Tuning a minibinder against an HTH-type transcriptional regulator

The starting design is an 87-residue minibinder whose three helices rest against a largely helical surface of its target, an HTH-type transcriptional regulator. Every structure described here is a computed model, and every binding outcome is a prediction drawn from such models.

Target sequence: MSTFGLPSTLGRVLGIIYLNRRPMTLSELSEATGMSKTRMSQVVRELAELGIAEKVFTKGVRQDLYDVERDYYQIFISLFTETWRRMIRNNRRQEKRIYQELTELLNKGELSEADQKTAEDFLQESRKHLDYFNWISHLIEFFDDDEVFRYLPRK

Starting binder sequence: SKEIEIEKFVLLFELPQALGNFLAYMPYPNSDKVEKAADDENLDEELKKIVDRIQEKKEKSEKKYEKSVKELEDVLDELEELLEEEQ

The predicted pose of the binder on its target:
Amino acid sequence: MSTFGLPSTLGRVLGIIYLNRRPMTLSELSEATGMSKTRMSQVVRELAELGIAEKVFTKGVRQDLYDVERDYYQIFISLFTETWRRMIRNNRRQEKRIYQELTELLNKGELSEADQKTAEDFLQESRKHLDYFNWISHLIEFFDDDEVFRYLPRK
Amino acid sequence: SKEIEIEKFVLLFELPQALGNFLAYMPYPNSDKVEKAADDENLDEELKKIVDRIQEKKEKSEKKYEKSVKELEDVLDELEELLEEEQ
């Protein structure tokens, strides 16, 4: 599994920098992984897009240095919620449109009794999906606002 | 060892994403109703267009779910491997 893709490499580089206890250059990462500096540049950029890595500046060092999030609770939260954010971005707008279209069609009052029942069933299902998306959005906020740590204290 | 600790970070990166994808794309109920409605030749034309979009959305979600199950299984295999290495 660790040999099949970019996610395994991302996790490995995250671990290397974290365990190094200080920021690392692309050259140091290249040496540690046995991969090219160009590959390492791509990896740290992707970690930065996830909010887990950043470029840092240290006086007296000419090469760019990279560091990672040091709070592994925040690392877990960032990675866990990213998929939920993506799901909501991809789906909520489309579901709202379906709900609206079904509502408009039912309001015309032009459907047969059978088709009206079918439309009502799908409208109810769409409402359930929208309620779920709203609940997930609140859960994401619960993590983003650090409210989760009031109930699951970290040490 | 240092390699075991690095493997823990690989899991820390992979597991939350795999679990999040699995939970985000779990199948919705009423899948049978969508297929039955989509195949109904007598369905109202405007309703049919909506049902076709619902079916397309369902199919895309099912593919993402199937991928997420495979990814989660792969991560769990990695965890089992790590536990054996710590023996």

The binder covers two patches. On helix 1, F9 and F13 settle among target residues including L10, L14, Y18 and L79, while binder P16 meets target L79 and F80. From helices 2 and 3, V34, V51 and I54 gather around target F122. Nearby, binder L47 lies against target L105 and A119, and salt bridges line the edge.

Does K33E/A37Q do anything to binding at all? Not really, it is predicted to be neutral. On binder helix 2, K33 pairs with target D121 and touches F122, whereas E33 puts a negative charge beside that aspartate. Binder Q37 exchanges alanine's contact with target F122 for one with T118 and a hydrogen bond to D121, which may offset the lost salt bridge. The starting design stays.

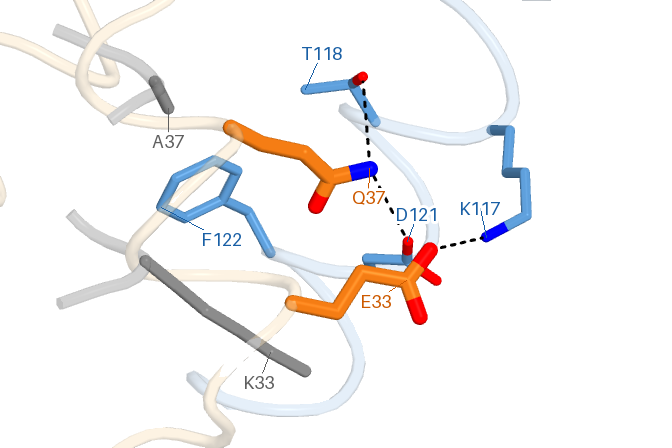
A37Q and K33E near target T118, D121 and F122, with the old binder laid onto the new pose, old side chains gray, new ones orange and target residues blue. In every panel, a dashed line is a polar contact in that particular model; some don't hold up in repeat predictions, and the text doesn't count them.

What does E7Q/G20A/K57R mean for target engagement? Probably no change, the models suggest. On helix 1, Q7 reaches target P7, and A20 rests on target F80 and T83 where glycine makes a backbone hydrogen bond to T83. On helix 3, R57 keeps the salt bridge to target E95 and adds hydrogen bonds to N91 and Q94. The extra contacts bring no evident benefit, and the replacements are dropped.

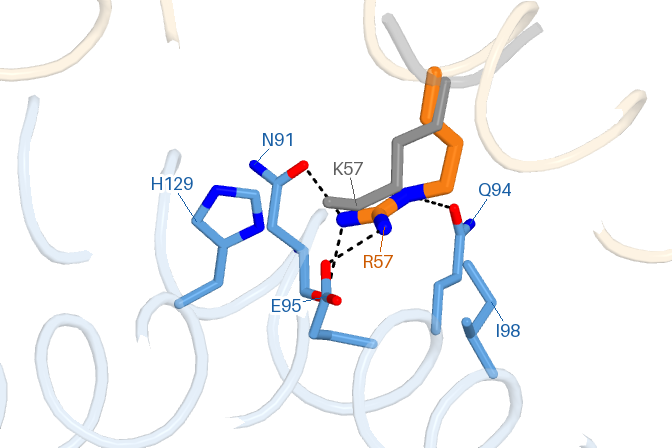
K57R beside target N91, Q94, E95 and I98.

True or false: would L19I/K33L/K57R favor binding over the best design so far? False; predicted binding is unaffected. Binder I19 touches target F80 as leucine does. Binder L33 trades the salt bridge with target D121 for simple packing and stays against F122, while binder R57 again bonds to target N91 and Q94. Nothing is carried forward.

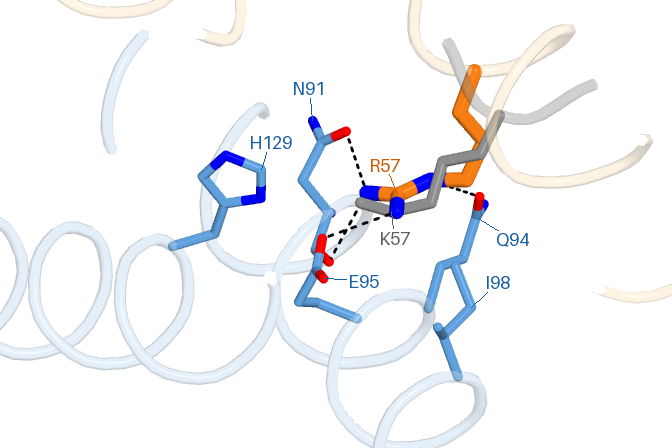
K57R with target N91, Q94, E95, I98 and H129.

Does F9L/D74T reduce the binder's affinity for the target? No, predicted affinity seems steady. The smaller L9 on helix 1 loses target L14 but still covers G15, Y18 and L19, and T74 on helix 3 finds target F4. Either leucine covers enough of this surface or the new contact compensates. The starting design remains in place.

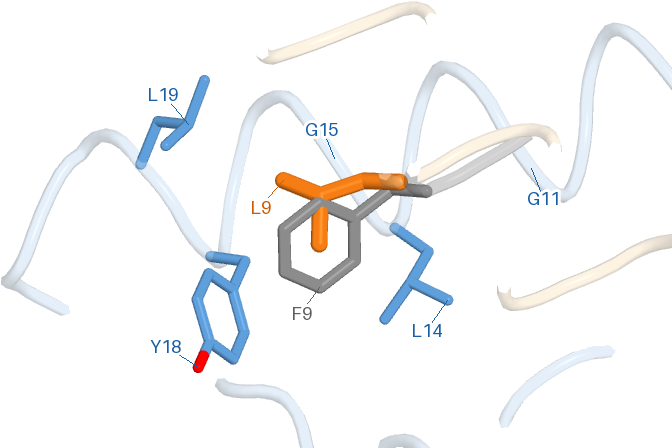
F9L among target G11, L14, G15, Y18 and L19.

Does P16A/R53K undermine what the best design so far does well? No, it builds on it, with stronger predicted binding. Binder A16 sits on target L79 and F80 just as proline does, and K53 on helix 3 preserves the salt bridge to target E101. Along helix 1, K2, F9 and L12 pick up target L19, G11 and F80 respectively, while binder F13 loses target L50.

Proline lacks the backbone NH that a helix uses for hydrogen bonding, so alanine may let helix 1 seat more regularly. The step does not separate the two replacements, however, and both are carried forward.

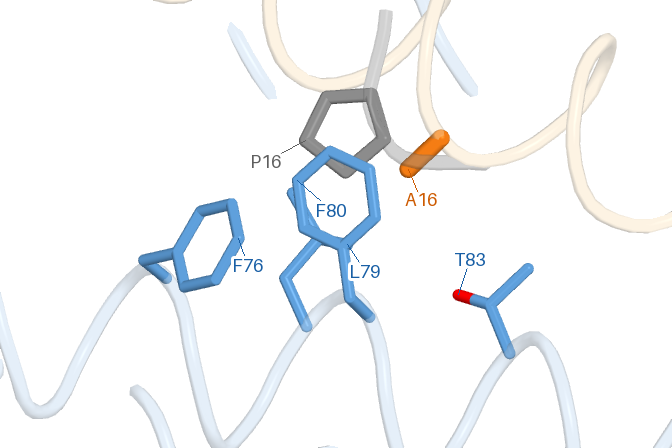
P16A facing target F76, L79, F80 and T83.

Does E46K/K57R have any effect on binding? Not really, the prediction is neutral. On helix 3, K46 still touches target L105 but brings a positive charge near K108. Binder K57 now touches only target Q94, and arginine adds bonds to N91 and a salt bridge with E95, though binder A24 loses its backbone bond to target N91. Neither replacement is kept.

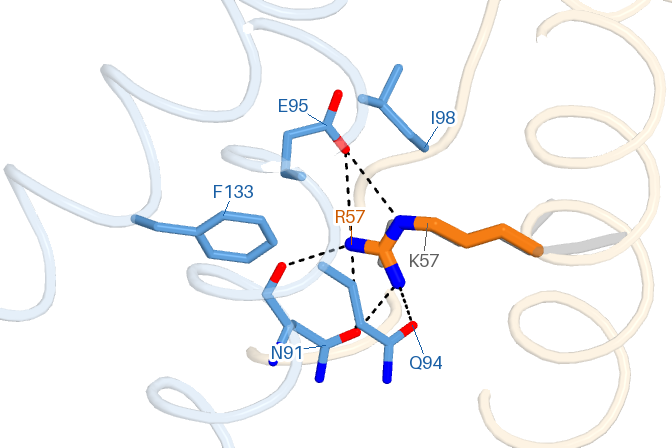
K57R near target N91, Q94, E95 and F133.

What consequence would you predict for K33L/K57R? Probably no change in modelled engagement. Binder L33 lies against target D121 and F122 in place of lysine's salt bridge, and binder R57 bonds to target Q94 and pairs with E95. Salt bridges near a surface compete with water, which may be why rearranging them matters so little. The P16A/R53K design stays.

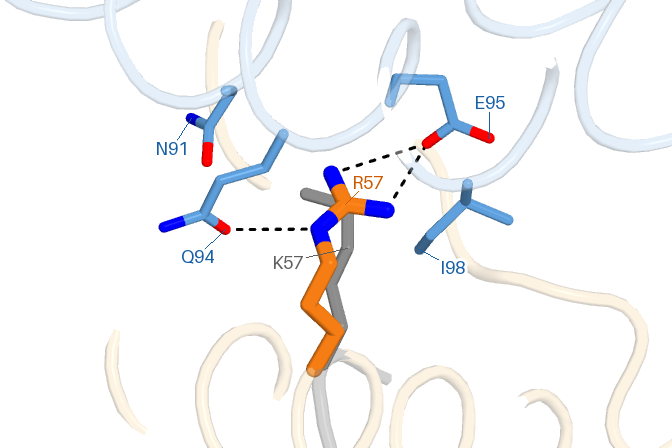
K57R alongside target N91, Q94, E95 and I98.

True or false: would F13I/L47H favor binding to the target? False; it is predicted to disfavor binding. On helix 1, the F13 ring reaches target L14 and L47, and the shorter I13 loses both. On helix 3, H47 keeps leucine's neighbors, target L105, D115, T118 and A119, and adds a hydrogen bond to D115. An underfilled hydrophobic pocket, a polar ring in a leucine's place, or both could be responsible. The pair is discarded.

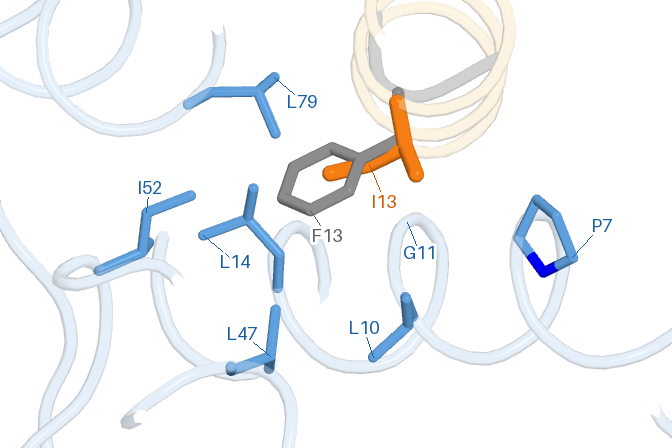
F13I among target P7, L10, G11, L14, L47 and L79.

Does M26K/K33L/V34I lower affinity for the target? No, computed affinity appears to hold. At the end of helix 1, K26 leans on target Y132 as methionine does, presumably through its hydrocarbon stem. On helix 2, L33 again swaps a salt bridge for packing on target D121 and F122, and binder I34 keeps valine's contact with target F122. None of these is adopted.

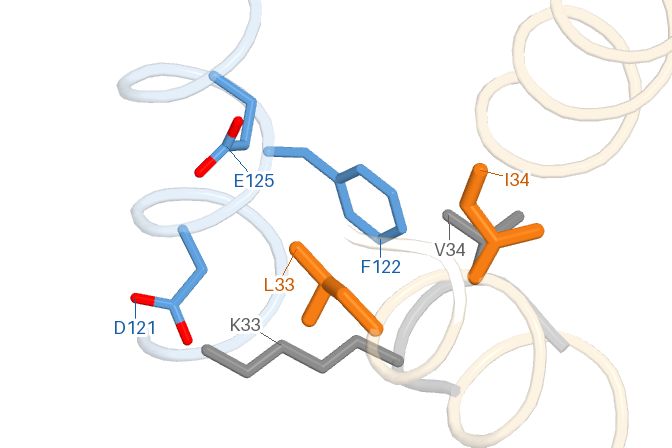
K33L and V34I beside target D121, F122 and E125.

Does I6Y/V51Y undercut the best design so far? Yes, predicted binding weakens. On helix 1, Y6 retains target R12, G15 and L19 and adds I16, while Y51 on helix 3 still meets target F122. The binder shifts, however, and its K2, F9 and L12 lose the contacts they gain with P16A/R53K, although others form. One or both tyrosines may be too bulky for the original fit, and neither is kept.

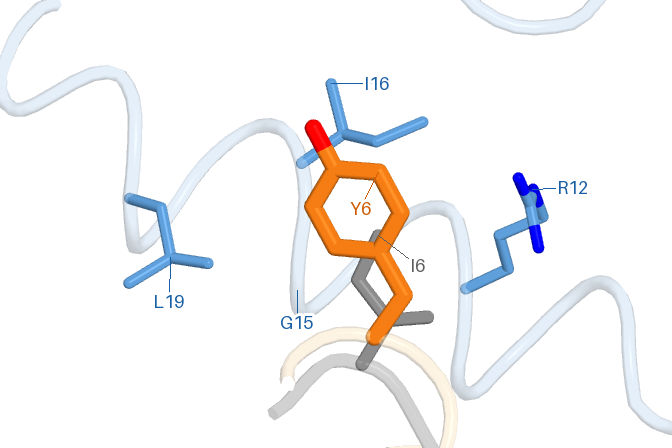
I6Y against target R12, G15, I16 and L19.

Does E5Q/V10I/Q17E change binding at all? Not really, it comes out neutral in the prediction. All three lie on binder helix 1. Q5 still touches target L19, and E17 still touches target P7 and M87, suggesting that these contacts depend little on charge. Binder I10 adds target G11 to valine's S8 and R12. The design is left as it is.

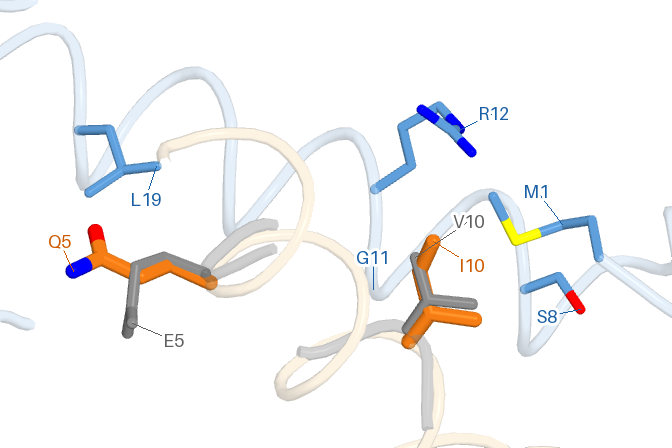
V10I and E5Q with target S8, G11, R12 and L19.

How should V10I/Q17N/K58R affect target engagement? No change is expected. Binder I10 again reaches target G11, and the shorter N17 keeps target P7 and M87. On helix 3, R58 takes over lysine's salt bridge with target E125. These conservative replacements largely preserve the chemistry, though binder E14 loses a hydrogen bond to target S8. They are not retained.

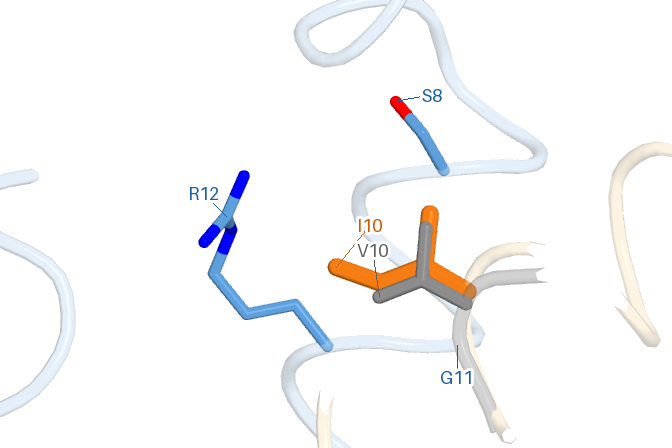
V10I next to target S8, G11 and R12.

True or false: would Y28F/V34I/K57R improve on the best design so far? False; modelled binding stays about level. Binder Y28, in a loop, only grazes target E125 and H129, and phenylalanine just brushes H129, so the hydroxyl seems to contribute little. Binder I34 stays on target F122, and binder R57 again adds polar links to target N91, Q94 and E95. The P16A/R53K design still stands.

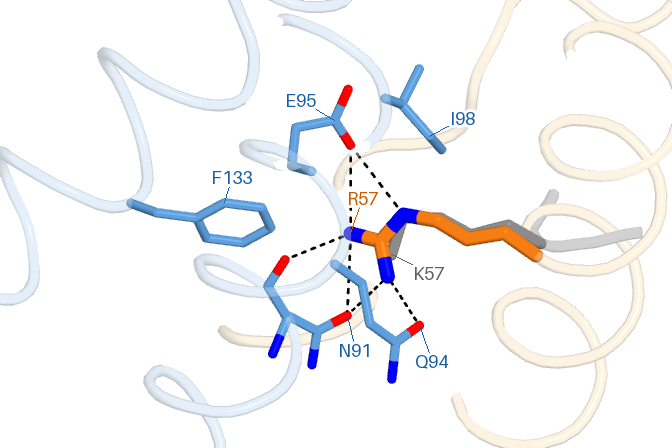
K57R with target N91, Q94, E95, I98 and F133.

Does L19S/K33L/E46K reduce the binder's affinity? No, predicted affinity increases. On helix 1, binder L19 makes only glancing contact with target F80 and W84, whereas serine hydrogen bonds to W84. Binder L33 gives up the salt bridge to rest on target D121 and F122, and binder K46 stays on target L105, near the like charge of K108. Elsewhere, binder E14 gains a bond to the backbone of target S8, while some contacts with target M87 and N91 go.

K33L and E46K have appeared in neutral steps, so pairing a small hydroxyl with tryptophan's ring NH is a tempting explanation. No variant isolates L19S, though. All three replacements are carried forward.

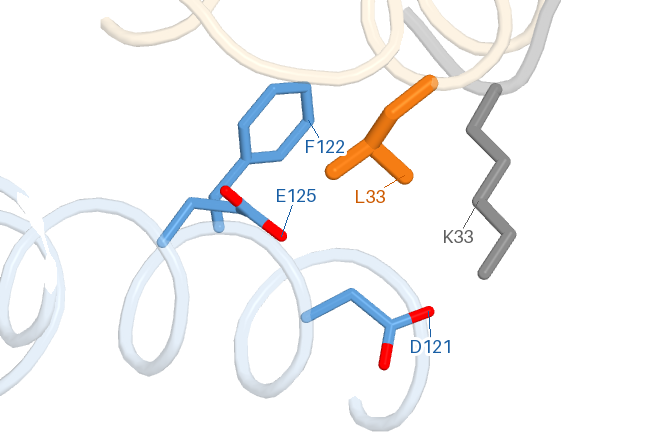
K33L beside target D121, F122 and E125.

Does P29L/K57R/E71N undermine what the binder already does well? No, it keeps pace in predicted binding. Binder P29 rests its loop on target E125 and H129, and leucine lets go of both. Binder R57 keeps the salt bridge with target E95 and bonds to Q94 instead of N91, while binder position 71 makes no lasting contact either way. Those loop contacts seem dispensable here, but the replacements are not kept.

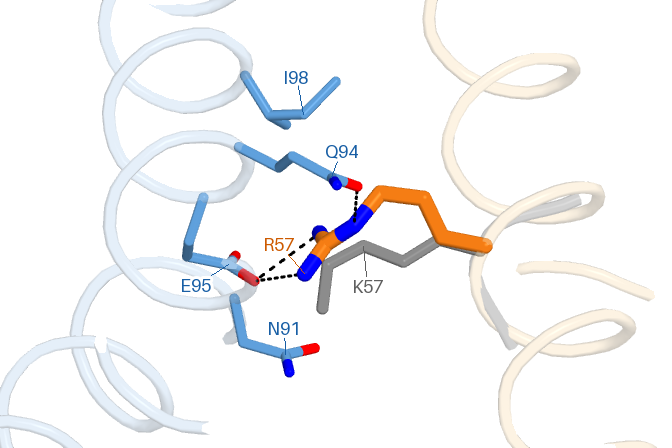
K57R facing target N91, Q94, E95 and I98.

Does E14N/A16L/L33M do anything to binding? Yes, it is predicted to weaken it. Binder N14 keeps a hydrogen bond to target S8 but loses glutamate's hold on the S8 backbone and on P7. Binder L16 stays on target L79 and gains a backbone bond to W84, yet both it and binder L12 lose target F80. Binder M33 adds target E125 to leucine's contacts. Crowding at position 16 or the shorter reach at 14 may explain the result. All three are discarded.

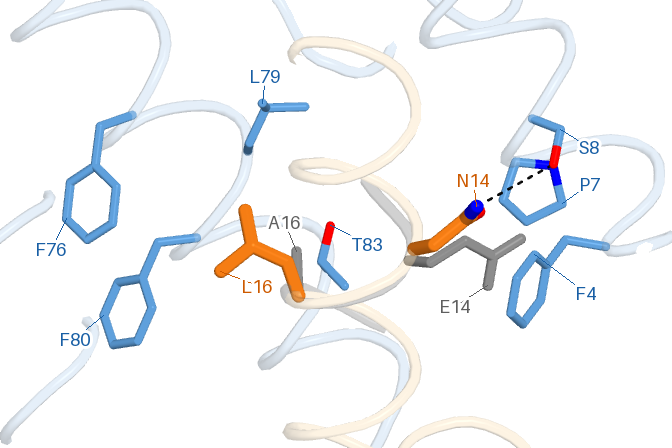
A16L and E14N near target P7, S8, F76, L79 and F80.

What would you expect F13W/A16L/K57W to do to target engagement? Probably weaken it, according to the models. Binder W13 reaches target L50 and I52 but leaves P7, and binder L16 touches target F76 instead of F80. Binder W57 spreads over target N91, Q94, E95 and I98 at the cost of lysine's hydrogen bond and salt bridge. The start of helix 1 also loses contacts with target G15 and L19, as though the added bulk lifts it. No single replacement can be blamed, and none is kept.

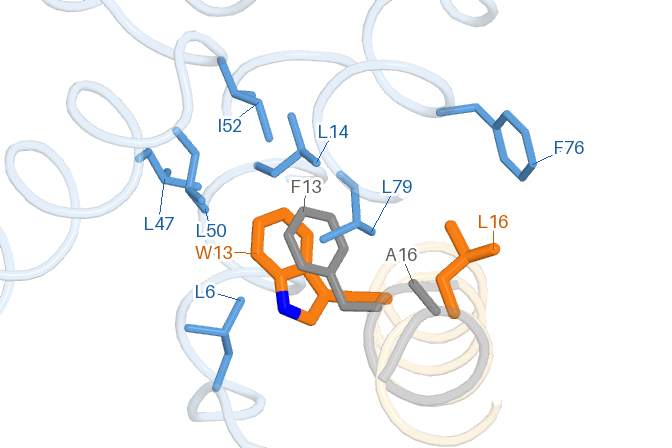
F13W and A16L among target L14, L47, L50, I52, F76 and L79.

The best design overall carries P16A/L19S/K33L/E46K/R53K. It is predicted to bind far better than the starting design, and its interface is modelled with confidence.

Final binder sequence: SKEIEIEKFVLLFELAQASGNFLAYMPYPNSDLVEKAADDENLDEKLKKIVDKIQEKKEKSEKKYEKSVKELEDVLDELEELLEEEQ

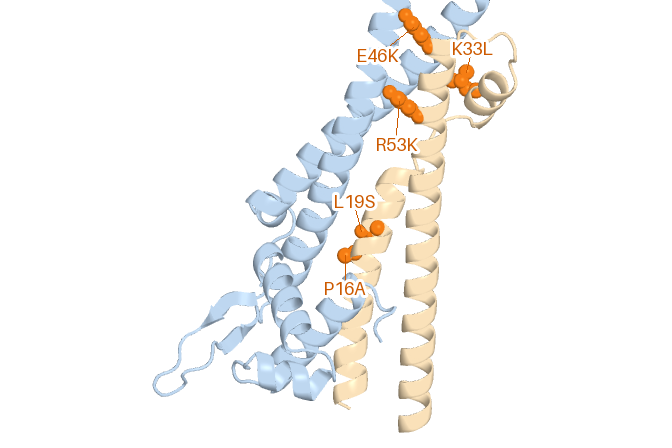
The whole final complex, with the target pale blue, the binder pale orange and side chains that differ from the start as orange spheres.

Against this target, the predictions favor a closely fitted helix 1. Binder F13 fills the pocket formed by target L10, L14, L47 and L79, supported by hydrophobic side chains at binder positions 6, 9, 10 and 12. The favored design has a small alanine at 16 against target L79 and F80, a serine at 19 bonding to target W84, and a glutamate at 14 reaching target S8. Since the replacements come in groups, each of these preferences is an inference.

At the other patch, the models favor keeping aliphatic residues at binder positions 34, 47, 50, 51 and 54 against target I98, L102, L105 and F122. The rim is more forgiving: binder position 33 accepts lysine or leucine, 46 takes either charge, and arginine at 57 shows no advantage over lysine despite often making more bonds.

The predictions argue against combinations that put tyrosines at binder positions 6 and 51, leucine at 16, isoleucine or tryptophan at 13, asparagine at 14, histidine at 47 or tryptophan at 57. Side chains sized to their sites appear to matter more here than extra contacts.